# Editing a minibinder against a clostridial DUF3783 protein

The target is a DUF3783 domain-containing protein from Clostridia, possibly just one domain of it.

Target sequence: MPMNTPTILLYNLDNPRGAKIRRMCLPLRLRTALVPREAYGLPLGELAEGVVPEAPYDGDGFDDEMLLIVNCPGPLLDLFLQAFRRQKLAPVRLKAVLTPTNREWDSVALHAELCRERQAIAEGQAAHRKGQDGE

Starting binder: MSLFNELREKYGDAFSALLSLIDEILYYYYKDEDEDEDEDEIEEEIEKELKELYERFEKYYEKYYKQ

Folding the sequences together gives this model.
């Protein structure tokens, strides 16, 4: 099994929409896997390697769709995103690539950070207009 | 090289948020594309939206990731 196989990990997509996303990935040679809530406590790097949790996560988790993108070069990533548009499949709003920094986080932390970042980028526009930046 | 490779290298851990927002802009403009009409207008609108996104994103990136 190649260690560098491009992979898409799918959260809260154990449904017909997720199945369609996974079928899209086959011709692109993208490996896919569903992430069960029980695995939300694993470091993302271990999750990407297929490690099974010793103790299932028992918190509240999150219900948003999310994708974790692993080992995917830019041209392949572009093709993956284009496939949604070609098939008129609504994009998954929360997407992250696995990095040396976030491989140590768990899925709950990743989800919270993506939500925070999107909010902060949107609010930066509003805050800038008010001139509250300490310049 | 690929735009996404360049953006990923430049922005590191912040790339994920940028990627998602670029994708939403492109999807919005291409989801109901009429092949017969106004490709230049669609492209112009995309360029405007991306420019505004990059300006907001750069302020965010400067504040939280860069000195």
């Amino acid at each position: 099994m190649p260690m560098n196989t491009p992979t898409i990990l799918l959260y809260n997509l154990d449904n017909p929409r997720g199945a369609k996303i996974r079928r899209m990935c086959l011709p692109l040679r993208l490996r896919t896997a569903l992430v069960p809530r029980e695995a939300y406590g694993l470091p993302l790097g271990e999750l990407a390697e297929g490690v099974v949790p010793e103790a299932p996560y028992d918190g509240d988790g999150f219900d948003d769709e999310m994708l974790l993108i692993v080992n995917c070069p830019g041209p392949l990533l572009d093709l993956f995103l284009q496939a949604f548009r070609r098939q008129k499949l609504a994009p998954v709003r929360l997407k992250a690539v696995l990095t040396p920094t976030n491989r140590e986080w768990d899925s709950v932390a990743l989800h919270a950070e993506l939500c925070r970042e999107r909010q902060a980028i949107a609010e930066g526009q509003a805050a800038h207009r008010k001139g509250q930046d300490g310049e | 090289m690929s735009l996404f490779n360049e953006l990923r290298e430049k922005y590191g851990d912040a790339f994920s948020a940028l990627l998602s927002l670029i994708d939403e802009i492109l999807y919005y403009y291409y989801k109901d594309e009429d092949e017969d009409e106004d490709e230049d207008e669609i492209e112009e609108e995309i360029e405007k939206e991306l420019k505004e996104l990059y300006e907001r994103f750069e302020k965010y990136y400067e504040k939280y990731y860069k000195q």

All structures and outcomes here are model predictions, and none has been checked by experiment.

The starting design has 67 residues and three helices. Helix 1 lies against the target from Cys72 to Leu81. Helix 2 runs along the target's Lys95–Val97 strand and reaches its Arg85 and the loop beyond. Helix 3 meets the target helix carrying Glu117 and Ile121. Each trial edits the best binder so far, called the reference.

Trial 1. The p.Ser2Asn/p.Phe4Tyr variant is predicted to engage the target more strongly than the starting design. In the binder's opening loop, Ser2 touches target Pro75, and the longer Asn2 also reaches Gly74. On helix 1, Tyr4 keeps the old ring's contacts with target Leu77, Asp78 and Leu81 but gives up Gly74. Either edit could be responsible, and both enter the reference.

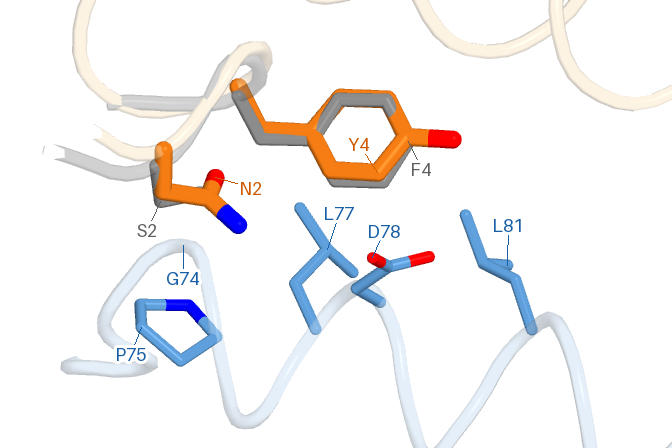
Edits p.Ser2Asn/p.Phe4Tyr beside target Gly74, Pro75, Leu77, Asp78 and Leu81, with old side chains gray, new ones orange and target residues blue. Throughout, dashed lines are the polar contacts of just the one model drawn; the discussion ignores those that don't recur across predictions.

Trial 2. Scoring of p.Tyr30Phe/p.Tyr60Thr places its predicted binding far below the reference. On helix 2, Phe30 leans on target Arg85, which Tyr30 only grazes. On helix 3, Tyr60 hydrogen-bonds to target Glu117 and lies against it, Ala120 and Ile121, while the short Thr60 reaches only Ile121. Losing that ring and its hydrogen bond is the likelier cost.

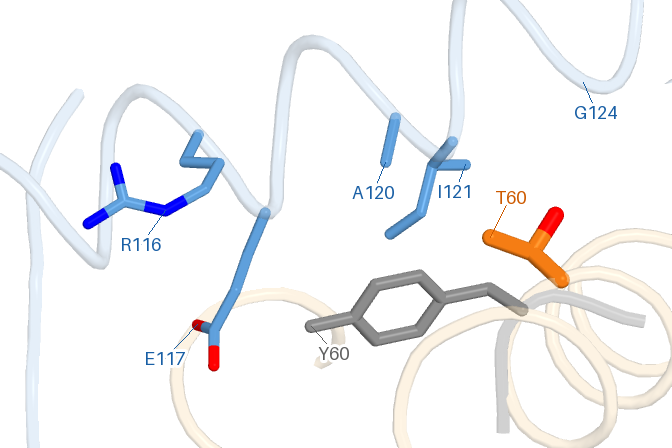
Edit p.Tyr60Thr with target Arg116, Glu117, Ala120 and Ile121.

Trial 3. The thing to know about p.Asn5Asp/p.Ala17Val is that it strengthens the modelled interaction. Asp5 keeps helix 1's hydrogen bond to the backbone of target Gly74. On helix 2, Ala17 touches only target Glu117, whereas Val17 also reaches Arg118 and Ile121, though binder Phe57 loses touch with Ile121. The branched side chain plausibly fills spare room against this target helix. Both edits are carried forward.

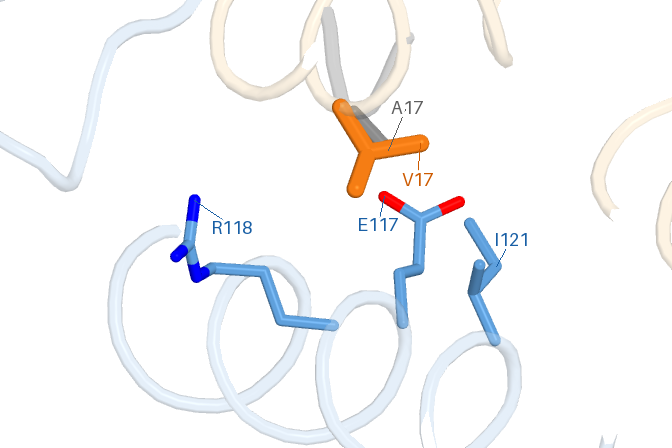
Edit p.Ala17Val with target Glu117, Arg118 and Ile121.

Trial 4. Once p.Val17Ala/p.Leu26Glu is considered, binding is expected to decrease relative to the reference. Ala17 gives up target Arg118 and Ile121, although binder Arg56 and Phe57 pick up Ile121. On helix 2, Leu26 rests against target Arg85, but Glu26 hardly meets it despite the opposite charge, and binder Asp23 loses its salt bridge to that arginine. Both edits may contribute.

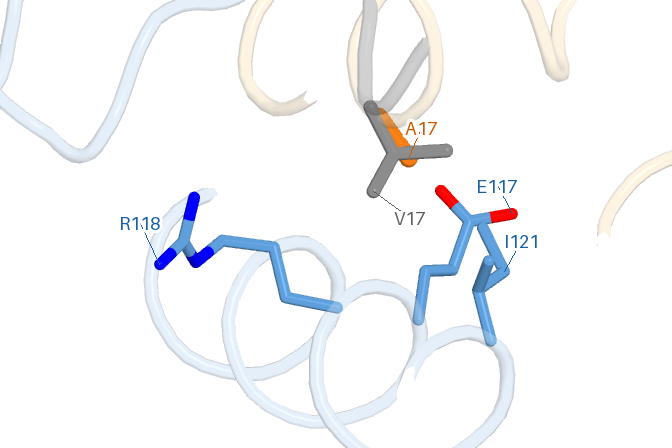
Edit p.Val17Ala with target Glu117, Arg118 and Ile121.

Trial 5. Our model estimates that p.Leu3Met/p.Glu44Lys leaves binding about the same. Position 3 on helix 1 and position 44 on helix 3 make no lasting target contact before or after, which probably explains why even a charge reversal passes unnoticed. The reference stays.

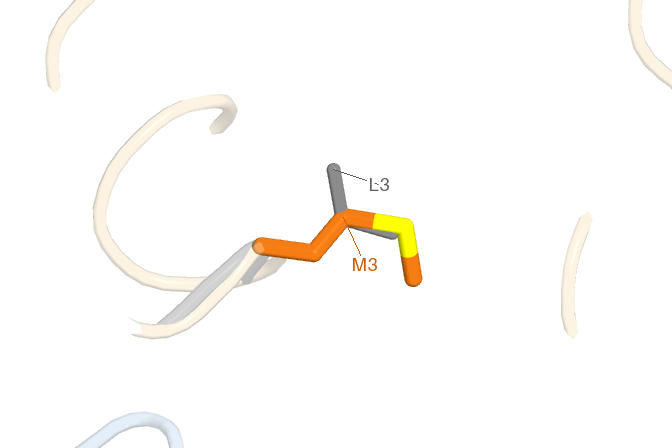
Edit p.Leu3Met, with no target residue near enough to draw.

Trial 6. Annotation for p.Asp13Tyr/p.Phe15Met: predicted to reduce affinity. Asp13, in the loop before helix 2, hydrogen-bonds to target Thr99 and Thr101. Tyr13 spreads as far as target Trp105, Leu110 and Glu113 but forms neither bond. On helix 2, Met15 keeps target Val97 and loses Leu77. The wider footprint apparently cannot repay these losses.

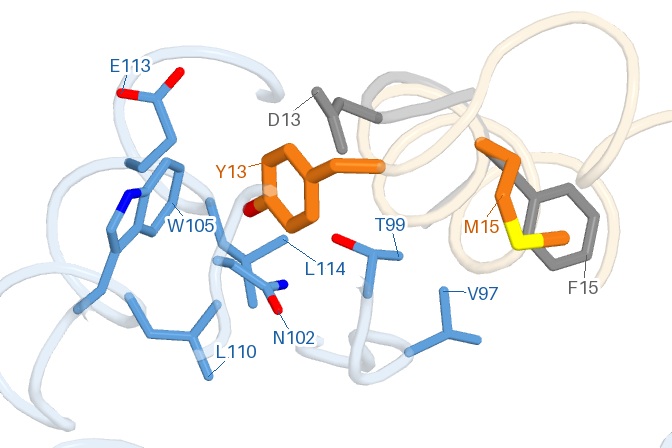
Edits p.Asp13Tyr/p.Phe15Met with target Val97, Thr99, Trp105, Leu110 and Glu113.

Trial 7. The p.Ser16Asp/p.Tyr60Asn variant is predicted to engage the target far less strongly than the reference. On helix 2, Asp16 keeps serine's contact with target Ala96 and its hydrogen bond to the Val97 backbone. Asn60 retains only target Ile121, losing Ala120 and the reference tyrosine's bonds to Arg116 and Glu117. The binder's links from Asp13 to target Thr99 and from Glu24 to target Arg93 also go. As in trial 2, suspicion falls on replacing Tyr60, though a charge beside the strand could hurt too.

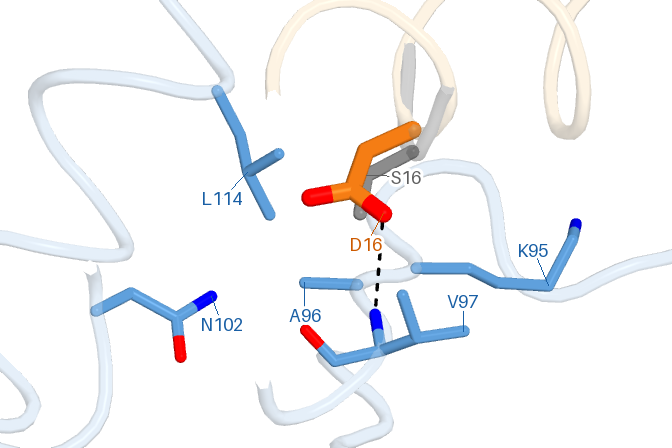
Edit p.Ser16Asp with target Lys95, Ala96 and Val97.

Trial 8. Scoring of p.Leu26Asp/p.Tyr65Arg puts its predicted binding below the reference. Asp26 only brushes target Arg85, and binder Asp23 slips off target Leu81. Near the binder's C-terminus, Tyr65 hydrogen-bonds to target Glu117, while Arg65 finds no stable partner. Both new charges look complementary on paper, yet neither forms a salt bridge.

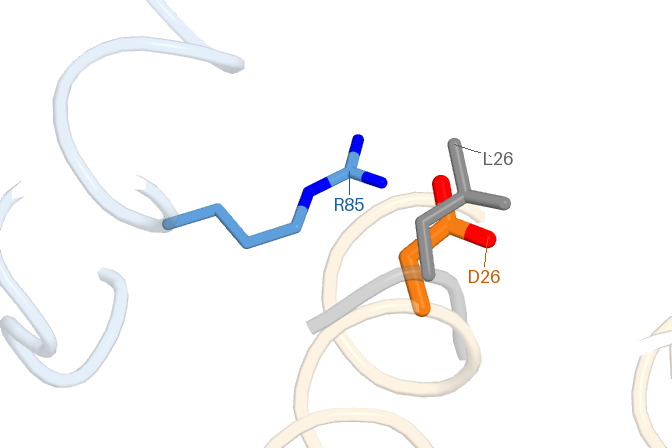
Edit p.Leu26Asp with target Arg85.

Trial 9. The thing to know about p.Arg8Trp/p.Val17Gln is that it greatly weakens the modelled interaction. Trp8 trades helix 1's hydrogen bond to the backbone of target Cys72 for contact with Thr99. Gln17 touches the same target residues as valine, so contacts alone show no loss there. The missing bond may matter, as may crowding a polar amide against target Ile121.

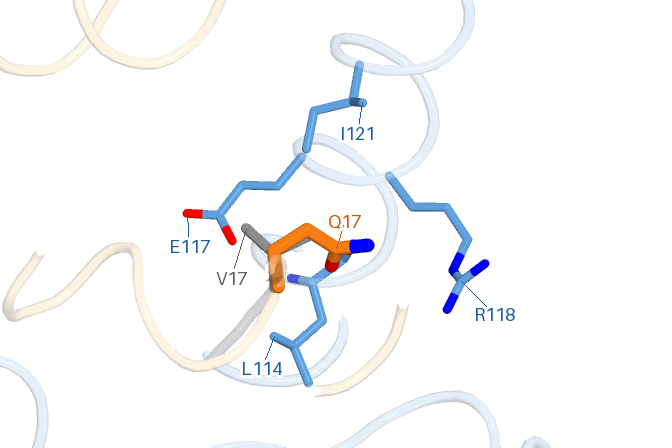
Edit p.Val17Gln with target Leu114, Glu117, Arg118 and Ile121.

Trial 10. With p.Phe15Ile/p.Arg56Leu, binding is expected to fall far below the reference. Like methionine earlier, Ile15 holds target Val97 but misses Leu77. On helix 3, Leu56 keeps arginine's contact with target Gln125 and adds Gly124. The visible loss is at position 15, suggesting that phenylalanine's ring is needed to span this hydrophobic patch.

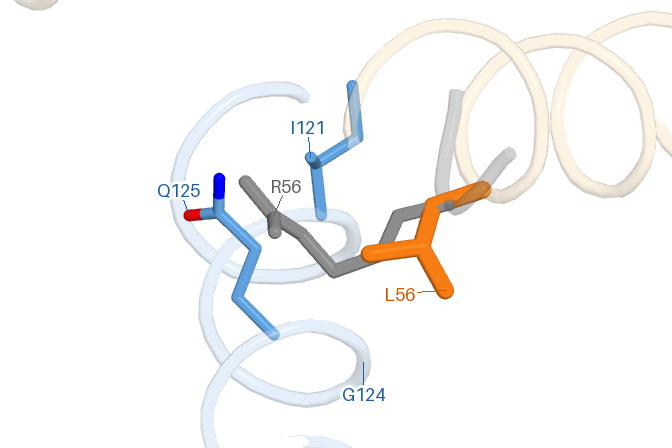
Edit p.Arg56Leu with target Ile121, Gly124 and Gln125.

Trial 11. Our model estimates that p.Leu26Tyr/p.Arg56His makes little difference to binding. Tyr26 still lies against target Arg85, and His56 adds hydrogen bonds to the backbone of target Ile121 and Gln125. Binder Tyr4 gains a bond to Arg85, while binder Tyr27 and Tyr30 lose contact with it. Gains and losses may cancel, and the reference stands.

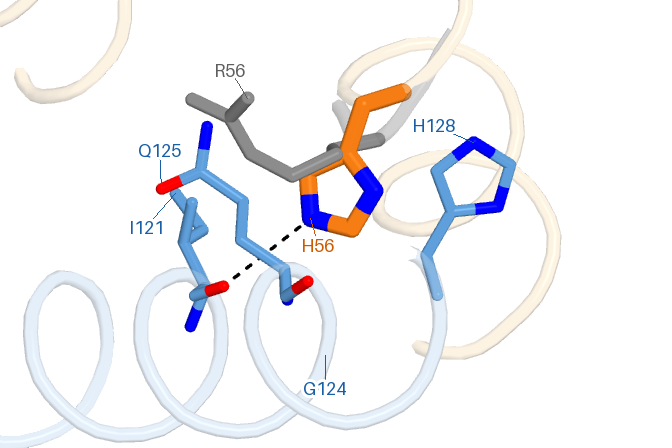
Edit p.Arg56His with target Ile121, Gly124, Gln125 and His128.

Trial 12. Annotation for p.Arg8Ile/p.Leu26Gln: expected to lower affinity. Ile8 cannot donate arginine's hydrogen bond to the target Cys72 backbone and has no persistent target contact. Gln26 stays against target Arg85 and even hydrogen-bonds to it. That points toward position 8, where both replacements break the same bond, although neither is tested alone.

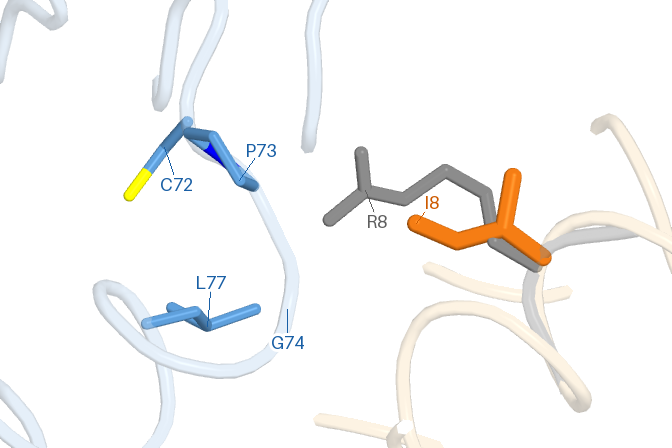
Edit p.Arg8Ile with target Cys72, Pro73, Gly74 and Leu77.

Trial 13. The p.Asp13Asn/p.Leu26Tyr variant is predicted to engage the target about as strongly as the reference. Asn13 keeps the hydrogen bond to target Thr99 and swaps the Thr101 bond for one to Asn102. Tyr26 again meets target Arg85, while binder Tyr27 loses Arg85 and Leu89. Position 13 seems to depend more on hydrogen bonding than on charge. Neither edit is kept.

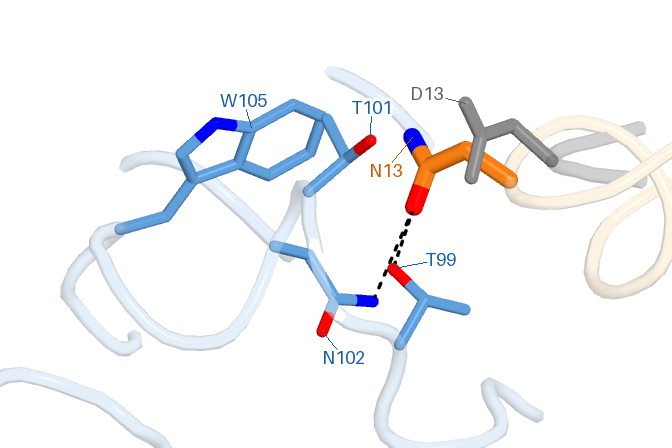
Edit p.Asp13Asn with target Thr99, Thr101 and Asn102.

Trial 14. Scoring of p.Leu26Trp/p.Tyr27Lys places its predicted binding below the reference. Trp26 maintains contact with target Arg85. Next along helix 2, Tyr27 covers target Arg85, Leu89, Ala90 and Pro91, but Lys27 keeps only Pro91. Binder Tyr30 takes over some of that surface. A flexible, positive side chain probably suits this greasy, arginine-flanked loop less well than a ring.

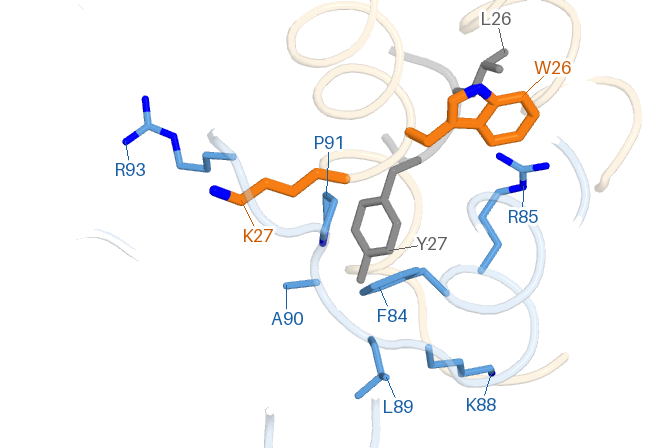
Edits p.Leu26Trp/p.Tyr27Lys with target Arg85, Leu89, Ala90 and Pro91.

Trial 15. The thing to know about p.Glu24Ala/p.Arg56Ile is that it leaves the modelled interaction roughly unchanged. Ala24 removes helix 2's salt bridges to target Arg93 and Arg118. Ile56 extends from target Gln125 to Gly124 and His128, which binder Glu52 now touches too. Either the bridges are worth little or the new packing offsets them. The reference stays.

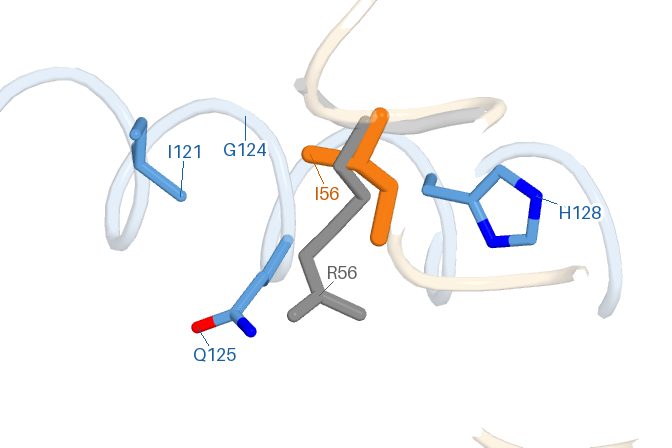
Edit p.Arg56Ile with target Gly124, Gln125 and His128.

Trial 16. Once p.Tyr4Phe/p.Lys59Arg is considered, binding is expected to stay about level with the reference. Phe4 meets target Leu77, Asp78 and Leu81 just as tyrosine does, so the hydroxyl appears dispensable. On helix 3, Arg59 rests against target His128 without lysine's hydrogen bond to it. Neither edit is adopted.

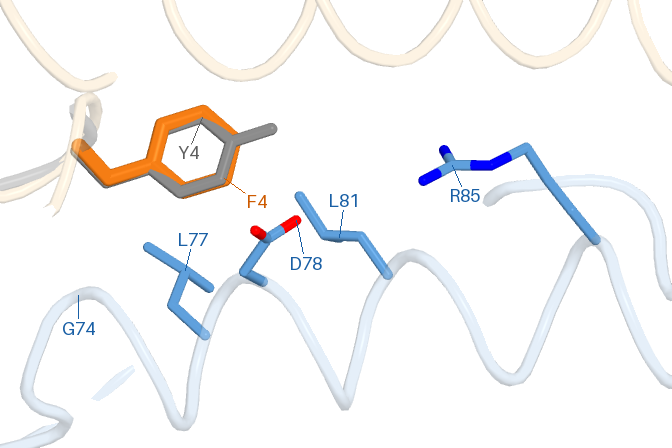
Edit p.Tyr4Phe with target Leu77, Asp78 and Leu81.

Trial 17. Our model estimates that p.Asp5Pro/p.Leu26Ile sharply diminishes binding. Pro5 loses the hydrogen bond to target Gly74, binder Asn2 leaves target Gly74 and Pro75, and binder Tyr4 leaves target Leu77. Proline lacks a backbone NH and may distort the start of helix 1. Ile26 also only skims target Arg85, so the cost may be shared.

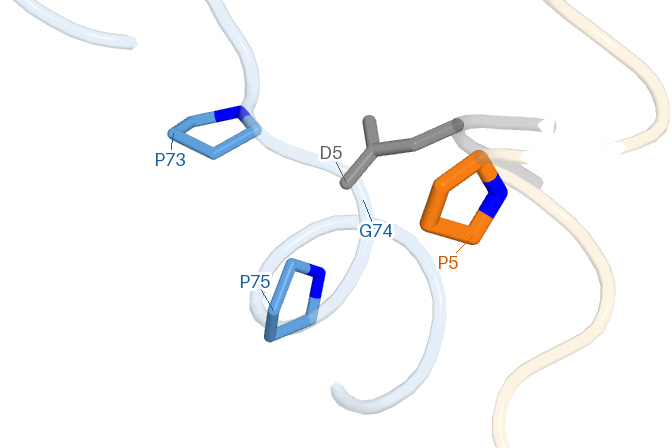
Edit p.Asp5Pro with target Pro73, Gly74 and Pro75.

The best design overall comes from trial 3 and carries p.Ser2Asn/p.Phe4Tyr/p.Asn5Asp/p.Ala17Val. It is predicted to bind better than the start, with a confidently modelled interface.

Final binder: MNLYDELREKYGDAFSVLLSLIDEILYYYYKDEDEDEDEDEIEEEIEKELKELYERFEKYYEKYYKQ

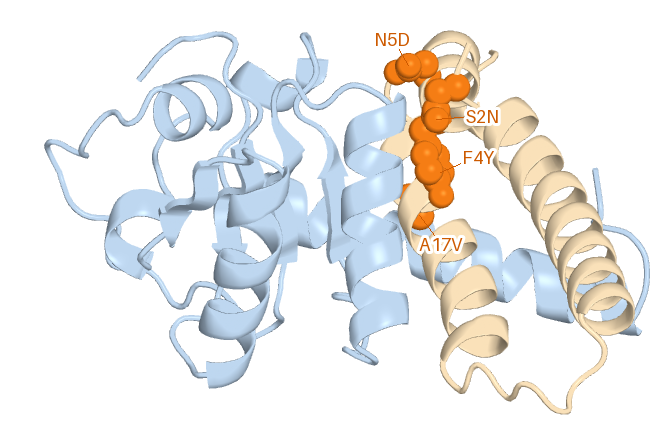
The final complex, with the target pale blue, the binder pale orange and side chains that differ from the start as orange spheres.

What does this target want? Because the edits come in pairs, each assignment is an inference. The predictions favor aromatic rings at binder positions 15, 27 and 60: phenylalanine spanning target Leu77 and Val97, tyrosine over the Leu89–Pro91 loop, and tyrosine bonding to Glu117 beside Ile121. They also favor a compact hydrophobe such as valine at 17, phenylalanine or tyrosine at 4, and leucine or tyrosine at 26 against target Arg85.

The favored polar anchors are binder Arg8 to the target Cys72 backbone, Asp5 to the Gly74 backbone, and aspartate or asparagine at 13 near target Thr99. Binder Ser16, Ser20 and Asp23 also hold the target strand, and Tyr65 bonds to Glu117, though their individual worth is unresolved. Positions 3, 44, 56 and 59 look more forgiving.

The predictions argue against replacing the rings at 15, 27 and 60 with non-aromatic side chains, putting proline at 5, adding acids at 26 simply because an arginine is nearby, or trading a hydrogen-bonding anchor for bulk.